Researcher: The target is an EthD domain-containing protein: MRLVRWNADAMTTKITVVFDNPLQPEEFETGYHAGHLALAEALPGALRVEAAKVWPKEDGSPTPAYRLVDVYFADYDAACDAVQTPQAAVWFADLQRLASGGARVVFADVERGNERDQR

The starting nanobody, numbered sequentially along its chain, is: QVQLVESGGGLVQAGGSLRLSCAASGRTFIFINMGWYRQAPGKQRELVAAITLAGDTNYGDFVKGRFTISRGNAKNTVYLQMNSLSVEDTAVYYCAARLIFYISKLLRTESDVDYWGQGTQVTVSS

The two are predicted to dock like this:
């Protein structure tokens, strides 16, 4: 049952971008909404793009991250191929333009996911 | 294996020009920053120029507008146009690159560099 999924040789891999708090959030938001996510969606082999804005603290102090973007691929090789494309150059240039406070990029295998049971 | 391969160095008379080129060999991710460092005998390696994917540039103070860094249409190539060369520009010039894992506009210190080329000699004669 669950073991049948392990006959595959590779796991789903995602690329996660963690934006740090920008120097000017209003400029970030303008640039981000001017088409950033479309660039992520254009990556060859991208199966899914998730974007999230970090929830602020009640006291207004800086959060450890500002925004998250996840891009899902069939496996690690697919993610690596994607970041070697002209589309990836456009996406990373836009990340760099937006990231006045910096950003971190990680590749990670998705080892487990539970959907909420709606049975 | 990924290597950075420099070319275009050599001997040039003072007042002359050279164009350095650097390309990644092998399969690699797009570099978020690329640049050039130099090291003269008995001196520390110093930043000459750096460029982002978006095309933003920064230069070492000694450049004084004489050099121009550019990034080629190929995604992992970088060039340095050096004009008005003087004997003080004699050094080994190293290509430098930073991977996509830490995105910033900084390529200002050697700790910001993930890959170094083997270097190309530039010699300026009087």
């Amino acid at each position: 049952m669950r073991l049948v999924r392990w006959n595959a040789d590779a796991m789903t891999t995602k690329i996660t971008v963690v934006f740090d708090n920008p120097l000017q959030p209003e400029e970030f938001e303008t640039g981000y909404h001017a088409g950033h996510l479309a660039l992520a969606e254009a990556l060859p082999g991208a199966l899914r793009v998730e974007a999230a804005k970090v929830w602020p603290k009640e006291d207004g102090s800086p959060t450890p991250a500002y925004r998250l973007v996840d891009v899902y691929f069939a496996d690690y090789d697919a993610a690596c191929d994607a970041v070697q494309t002209p589309q990836a150059a456009v996406w990373f240039a836009d990340l760099q333009r937006l990231a006045s406070g910096g950003a971190r990029v990680v590749f990670a295998d998705v080892e487990r996911g539970n959907e909420r049971d709606q049975r | 294996q990924v290597q950075l391969v420099e070319s275009g160095g050599g001997l040039v008379q003072a007042g002359g020009s050279l164009r350095l080129s650097c390309a990644a060999s092998g399969r690699t991710f797009i570099f978020i920053n690329m640049g050039w460092y130099r090291q003269a005998p008995g001196k520390q390696r110093e930043l000459v120029a750096a460029i982002t994917l978006a095309g933003d540039t920064n230069y070492g103070d000694f450049v004084k507008g004489r050099f121009t860094i550019s990034r080629g249409n190929a995604k992992n190539t970088v060039y340095l146009q050096m004009n008005s060369l003087s004997v003080e520009d004699t050094a080994v010039y190293y290509c430098a690159a930073r991977l996509i894992f830490y995105i910033s506009k900084l390529l200002r210190t050697e700790s910001d560099v993930d890959y170094w080329g083997q270097g190309t000699q530039v010699t300026v004669s009087s």

Modeller: All structures and binding outcomes here are computed predictions, so experiments might show something different.

Researcher: The first mutant combines Thr28Ile and Phe31Leu in CDR1 with Tyr102Pro in CDR3. Thr28 grazes target Gln84, Phe31 has no steady contact, and Tyr102 rests on target Arg104. Where does it stand against the start?

Modeller: Behind in predicted binding, so the start remains the working design. Leu31 reaches target Phe92 and Phe107, but Pro102 gives up target Arg104, and binder Phe29 loses target Cys80, Val83 and Phe107. Those losses may outweigh the gains.

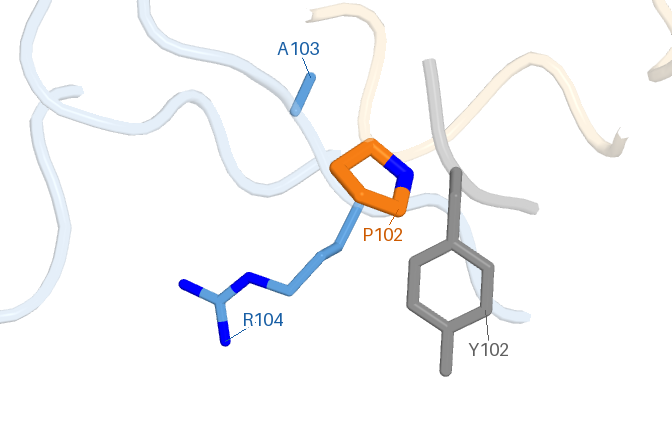
Tyr102Pro beside target Ala103 and Arg104, with the old side chain gray, the new one orange and target residues blue. Here and below, any dashes link polar atoms that lie close in one sampled model; the text goes by what most predictions agree on, which may be fewer bonds.

Researcher: Leu53 in CDR2 touches target Phe92 and Ala93. In CDR3, Phe101 lies against target Phe107, and Ile103 against target Leu95, Gln96, Ala103 and Val105. Good or bad for binding: Leu53Trp, Phe101Arg and Ile103Leu together?

Modeller: Very bad, by prediction. No reliable binding pose emerges. Added bulk and charge on a largely nonpolar surface could be responsible, but no swap can be singled out.

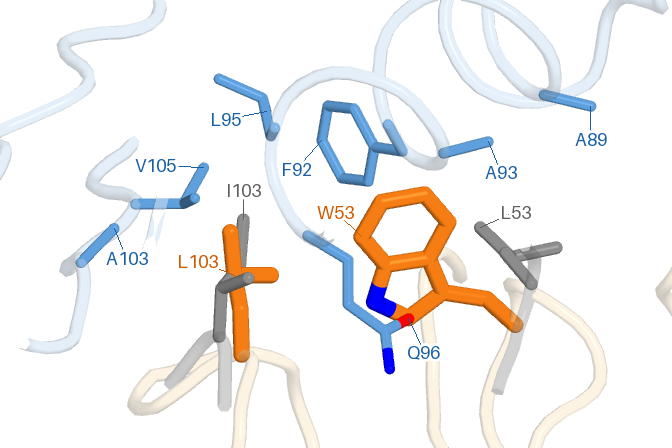
Ile103Leu and Leu53Trp with target Phe92, Ala93, Leu95, Gln96 and Val105.

Researcher: Besides touching target Phe107, binder Phe101 makes a backbone hydrogen bond with target Val105. Evaluate Phe101Asn alone: better binder, worse or equivalent?

Modeller: A worse predicted binder, with no dependable pose. Asparagine could still offer the backbone bond, so the likely problem is the missing aromatic ring against Phe107.

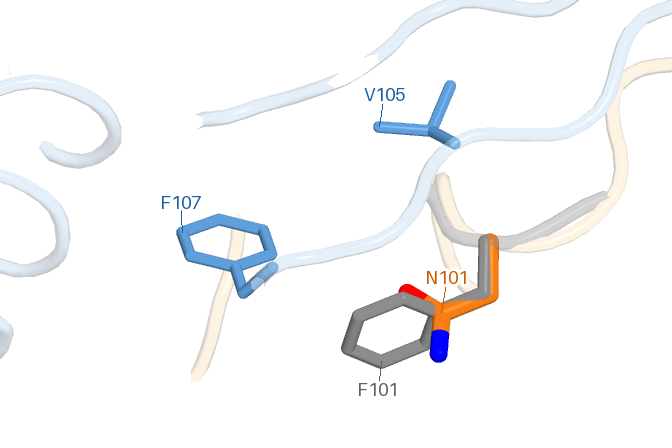
Phe101Asn beside target Val105 and Phe107.

Researcher: Leu99 in CDR3 has no lasting target contact. Does Leu99Glu strengthen the binder's hold?

Modeller: No, predicted binding stays roughly where it is, and the swap is not kept. Glutamate makes no lasting contact either, which probably explains why its charge matters little.

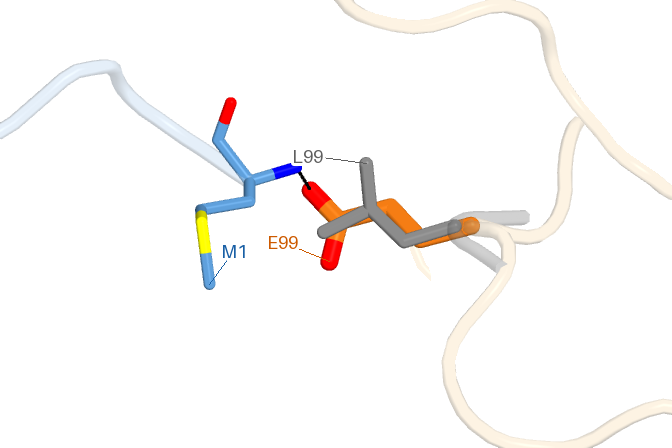
Leu99Glu with target Met1.

Researcher: Ile100 in CDR3 sits against target Phe92. Is Ile100Trp favourable or unfavourable?

Modeller: Unfavourable in the prediction. Tryptophan keeps Phe92 and adds target Val105 and Phe107, but binder Phe29 loses target Cys80 and Val83, and binder Arg27 loses its salt bridge to target Asp81. The larger ring seems to gain its contacts by displacing CDR1.

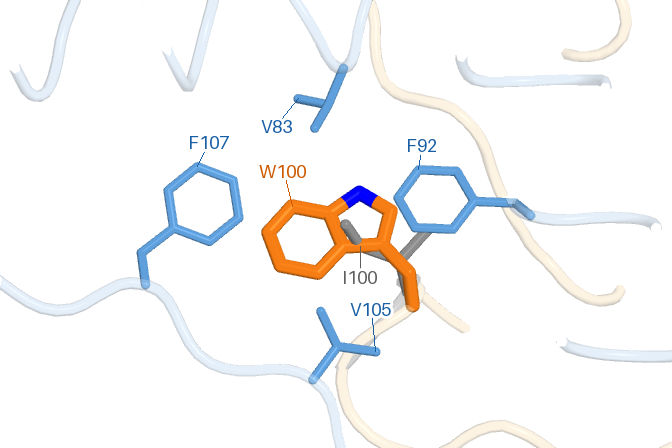
Ile100Trp among target Val83, Phe92, Val105 and Phe107.

Researcher: Binder Ile30 touches target Ala89, Thr52 meets target Gln96, Ala54 grazes target Ala93 and Gln96, and Tyr102 rests on target Arg104. Do Ile30Leu, Thr52Ser, Ala54Lys and Tyr102Leu leave binding intact?

Modeller: No, they are predicted to impair it severely. With every CDR altered and no trustworthy pose, contacts cannot identify the cause.

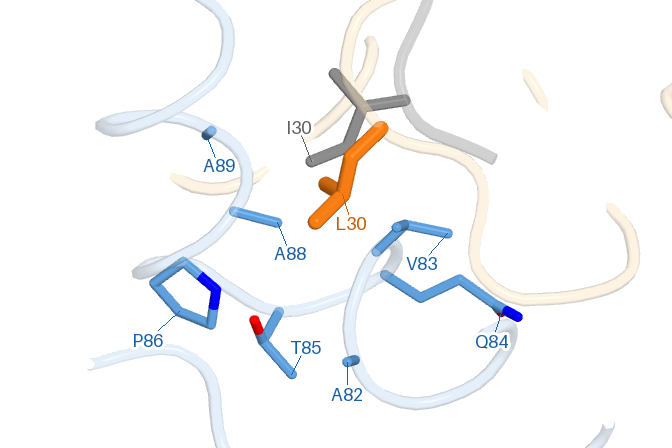
Ile30Leu laid onto the earlier design's pose, near target Gln84, Thr85 and Ala89.

Researcher: Take Ile30Trp alone, replacing the CDR1 side chain that touches target Ala89. Where does that stand relative to the working design?

Modeller: Ahead in predicted binding, and it becomes the working design. Trp30 keeps Ala89, spreads over target Gln84, Thr85 and Phe92, and hydrogen-bonds to the Thr85 backbone. This spot apparently has room for an indole, which supplies both a broad face and a hydrogen-bond donor.

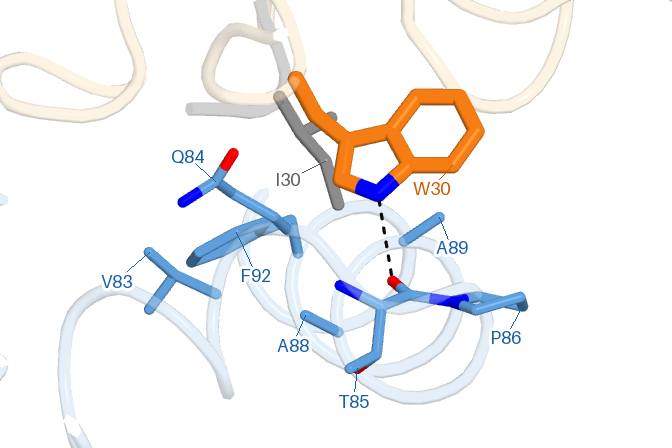
Ile30Trp with target Gln84, Thr85, Ala89 and Phe92.

Researcher: In CDR3, Phe101 contacts target Val105 and Phe107, Tyr102 meets target Arg104, and Lys105 lies against target Arg97. Are Phe101Tyr, Tyr102Thr and Lys105Gln together good or bad for binding?

Modeller: Good, the prediction says, and all three join the working design. Tyr101 preserves the ring contact and backbone bond, while Thr102 only brushes target Ala103. Gln105 hydrogen-bonds to the backbone of target Gln96 and Arg97 and touches target Ala99 and Ser100, though binder Leu53 loses its bond to Gln96. Replacing a positive charge beside arginine with a neutral amide plausibly helps, but the credit cannot be divided.

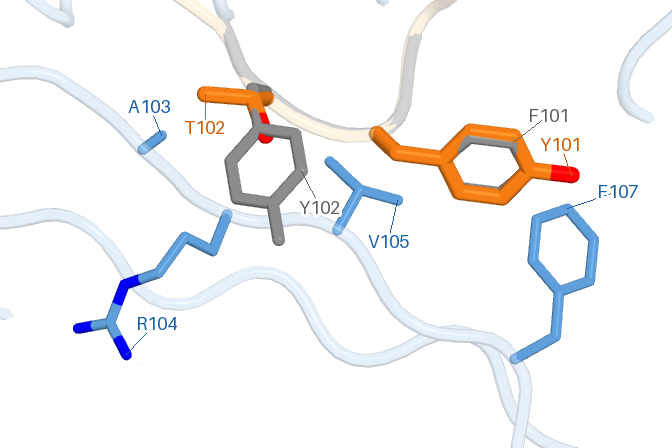
Phe101Tyr and Tyr102Thr along target Ala103, Arg104, Val105 and Phe107.

Researcher: Binder Trp30 now covers the patch around target Thr85, Tyr101 meets target Phe107, and Gln105 bonds to the target backbone. Do Trp30Ile, Tyr101Gly and Gln105Pro make a better, worse or equivalent binder?

Modeller: A far worse one, as modelled, with no reliable pose. Both rings and the glutamine amide disappear, probably removing several supports at once.

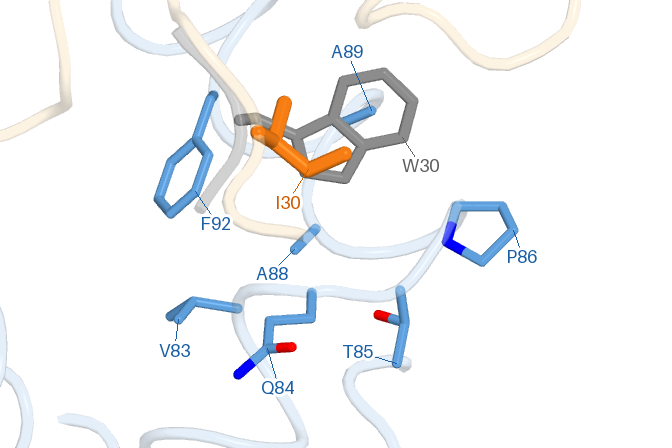
Trp30Ile near target Gln84, Thr85, Ala89 and Phe92.

Researcher: In CDR3, Arg98 brushes target Gln96, Ser104 has a backbone hydrogen bond with it, and Thr109 has no steady contact. Do Arg98Lys, Ser104Tyr and Thr109Ser strengthen the hold?

Modeller: No, predicted binding gets much weaker. Tyr104 reaches target Ala99, Ser100 and Gly102, with hydrogen bonds to that loop's backbone, but binder Ile32 loses its backbone bond with Gln96. Lys98 and Ser109 make no steady contact, so the bulky tyrosine is the likeliest suspect.

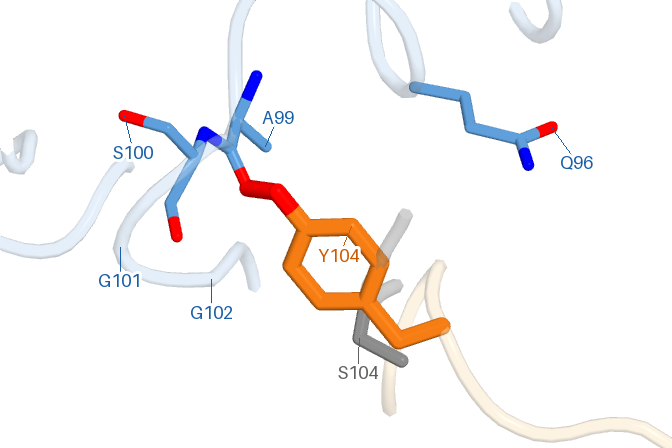
Ser104Tyr with target Gln96, Ala99, Ser100 and Gly102.

Researcher: Binder Phe29 lies on target Cys80, Val83, Gln84 and Phe107. Binder Trp30 and Ile100 share target Phe92, and Tyr101 meets Phe107. Is combining Phe29Leu, Trp30Pro, Ile100Pro and Tyr101Phe favourable or unfavourable?

Modeller: Strongly unfavourable by prediction, leaving the pose uncertain. The prolines replace contacting side chains and restrict the backbone, which may distort both loops. Phenylalanine at 101 is less suspect, since earlier working designs carry it.

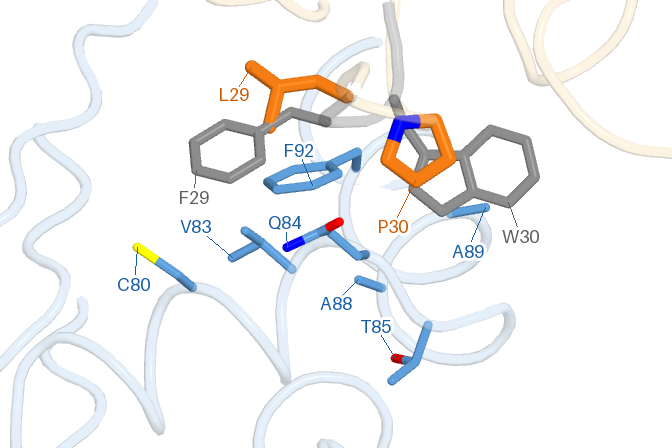
Trp30Pro and Phe29Leu laid onto the earlier design's pose, by target Cys80, Val83, Ala89 and Phe92.

Researcher: Binder Thr28 grazes target Gln84 and Arg98 grazes target Gln96, while binder Leu99 and Thr109 lack steady contacts. Do Thr28Ile, Arg98Lys, Leu99Gly and Thr109Ser leave binding intact?

Modeller: Yes, and they are predicted to improve it, so all four enter the working design. Ile28 still only grazes Gln84, the others make no steady contact, and binder Arg27 loses its salt bridge to target Asp81. The contacts do not explain this gain.

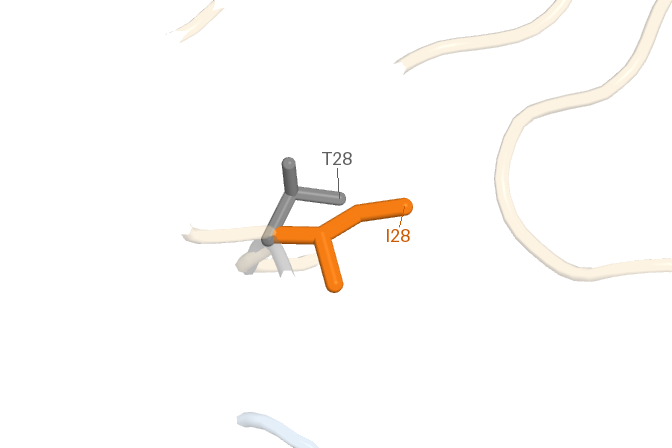
Thr28Ile, with no target residue close enough to be drawn.

Researcher: Binder Ile100 now touches target Phe92 and Phe107, and Thr102 brushes target Ala103. Binder Ile103 nestles between target Leu95 and Val105, pairing its backbone with Ala103. Where do Ile100Val, Thr102Trp and Ile103Thr leave the mutant?

Modeller: Far behind the working design in computed binding, with no convincing pose. Shrinking both isoleucines, and making one polar, may weaken the nonpolar centre of the interface. The tryptophan could also interfere.

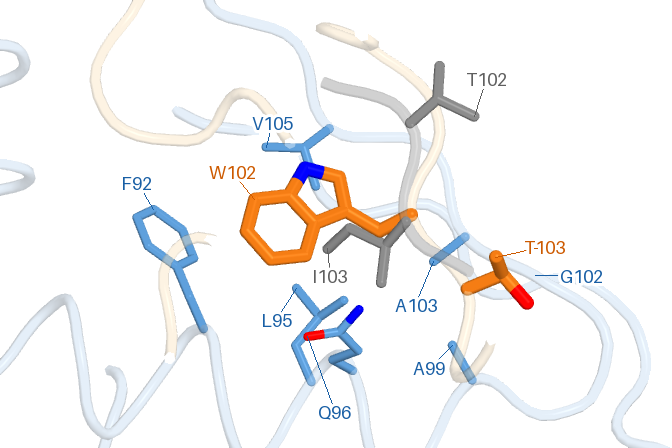
Ile103Thr and Thr102Trp with target Leu95, Gln96, Ala103 and Val105.

Researcher: Binder Tyr101 and Ile103 pair with the target strand at Val105 and Ala103, while binder Gln105 bonds to target Gln96 and Arg97. Good or bad: Tyr101Lys, Ile103Leu and Gln105Trp?

Modeller: Very bad for predicted binding. Lys101 still touches target Phe107 and bonds to target Tyr76, but Leu103 merely skims target Arg104, and Trp105 trades the glutamine's hydrogen bonds for contact with target Leu95. CDR1 also loses some packing. Both backbone links to the strand vanish, suggesting that CDR3 slips out of place.

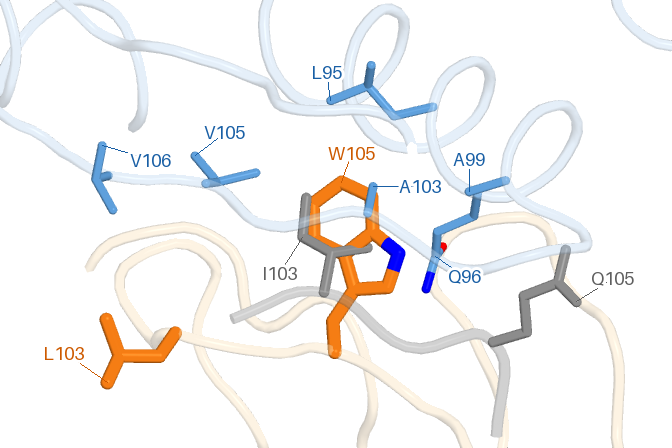
Ile103Leu and Gln105Trp near target Leu95, Gln96, Ala103 and Val105, with the old binder laid onto the new pose.

Researcher: Binder Arg27 now has no steady contact, Phe29 covers the patch around target Val83, Thr52 meets target Gln96, and Ile100 touches target Phe92 and Phe107. Evaluate Arg27Leu, Phe29Tyr, Thr52Trp and Ile100Asp together: better, worse or equivalent?

Modeller: A far worse predicted binder, without a dependable pose. Placing a charged aspartate against phenylalanines is probably costly, though the larger residues at 29 and 52 may also crowd the interface.

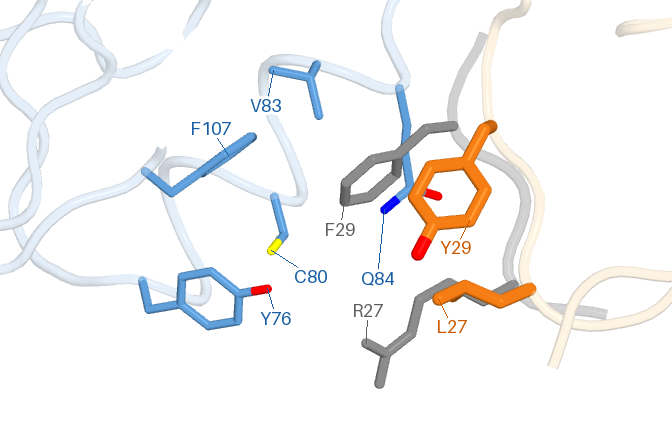
Phe29Tyr and Arg27Leu laid onto the earlier design's pose, near target Cys80, Val83, Gln84 and Phe107.

Researcher: Which design comes out best overall?

Modeller: The one carrying Thr28Ile, Ile30Trp, Arg98Lys, Leu99Gly, Phe101Tyr, Tyr102Thr, Lys105Gln and Thr109Ser. It is predicted to bind far better than the start, with a confidently modelled interface: QVQLVESGGGLVQAGGSLRLSCAASGRIFWFINMGWYRQAPGKQRELVAAITLAGDTNYGDFVKGRFTISRGNAKNTVYLQMNSLSVEDTAVYYCAAKGIYTISQLLRSESDVDYWGQGTQVTVSS

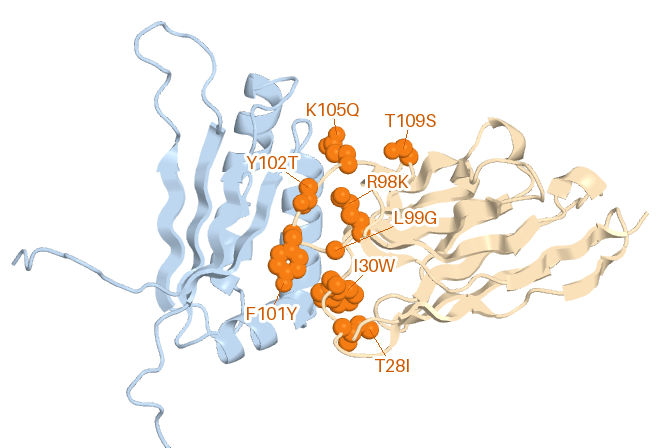
The whole final complex, with the target pale blue, the binder pale orange and side chains that differ from the start as orange spheres.

Researcher: What does this target want from a binder?

Modeller: The predictions favour well-fitted nonpolar side chains around target Phe92 and Phe107. In CDR1, that means Phe29 and a tryptophan at 30, the only swap that improves predicted binding when tried alone. In CDR3, they favour isoleucine at 100 and 103 and an aromatic ring at 101, with the backbones of 101 and 103 paired to the target strand.

Around that core, binder Ile32, Asn33, Thr52 and Ser104 engage target Gln96, and binder Leu53 helps cover Phe92. A small residue at binder position 104 and a neutral hydrogen-bonder at 105 look preferable, though that evidence comes from combined swaps.

The predictions argue against tryptophan at 100 or losing the ring at 101 and, less certainly, against charges or prolines in the core. Extra contacts are no gain if they unseat CDR1 or break the strand pairing.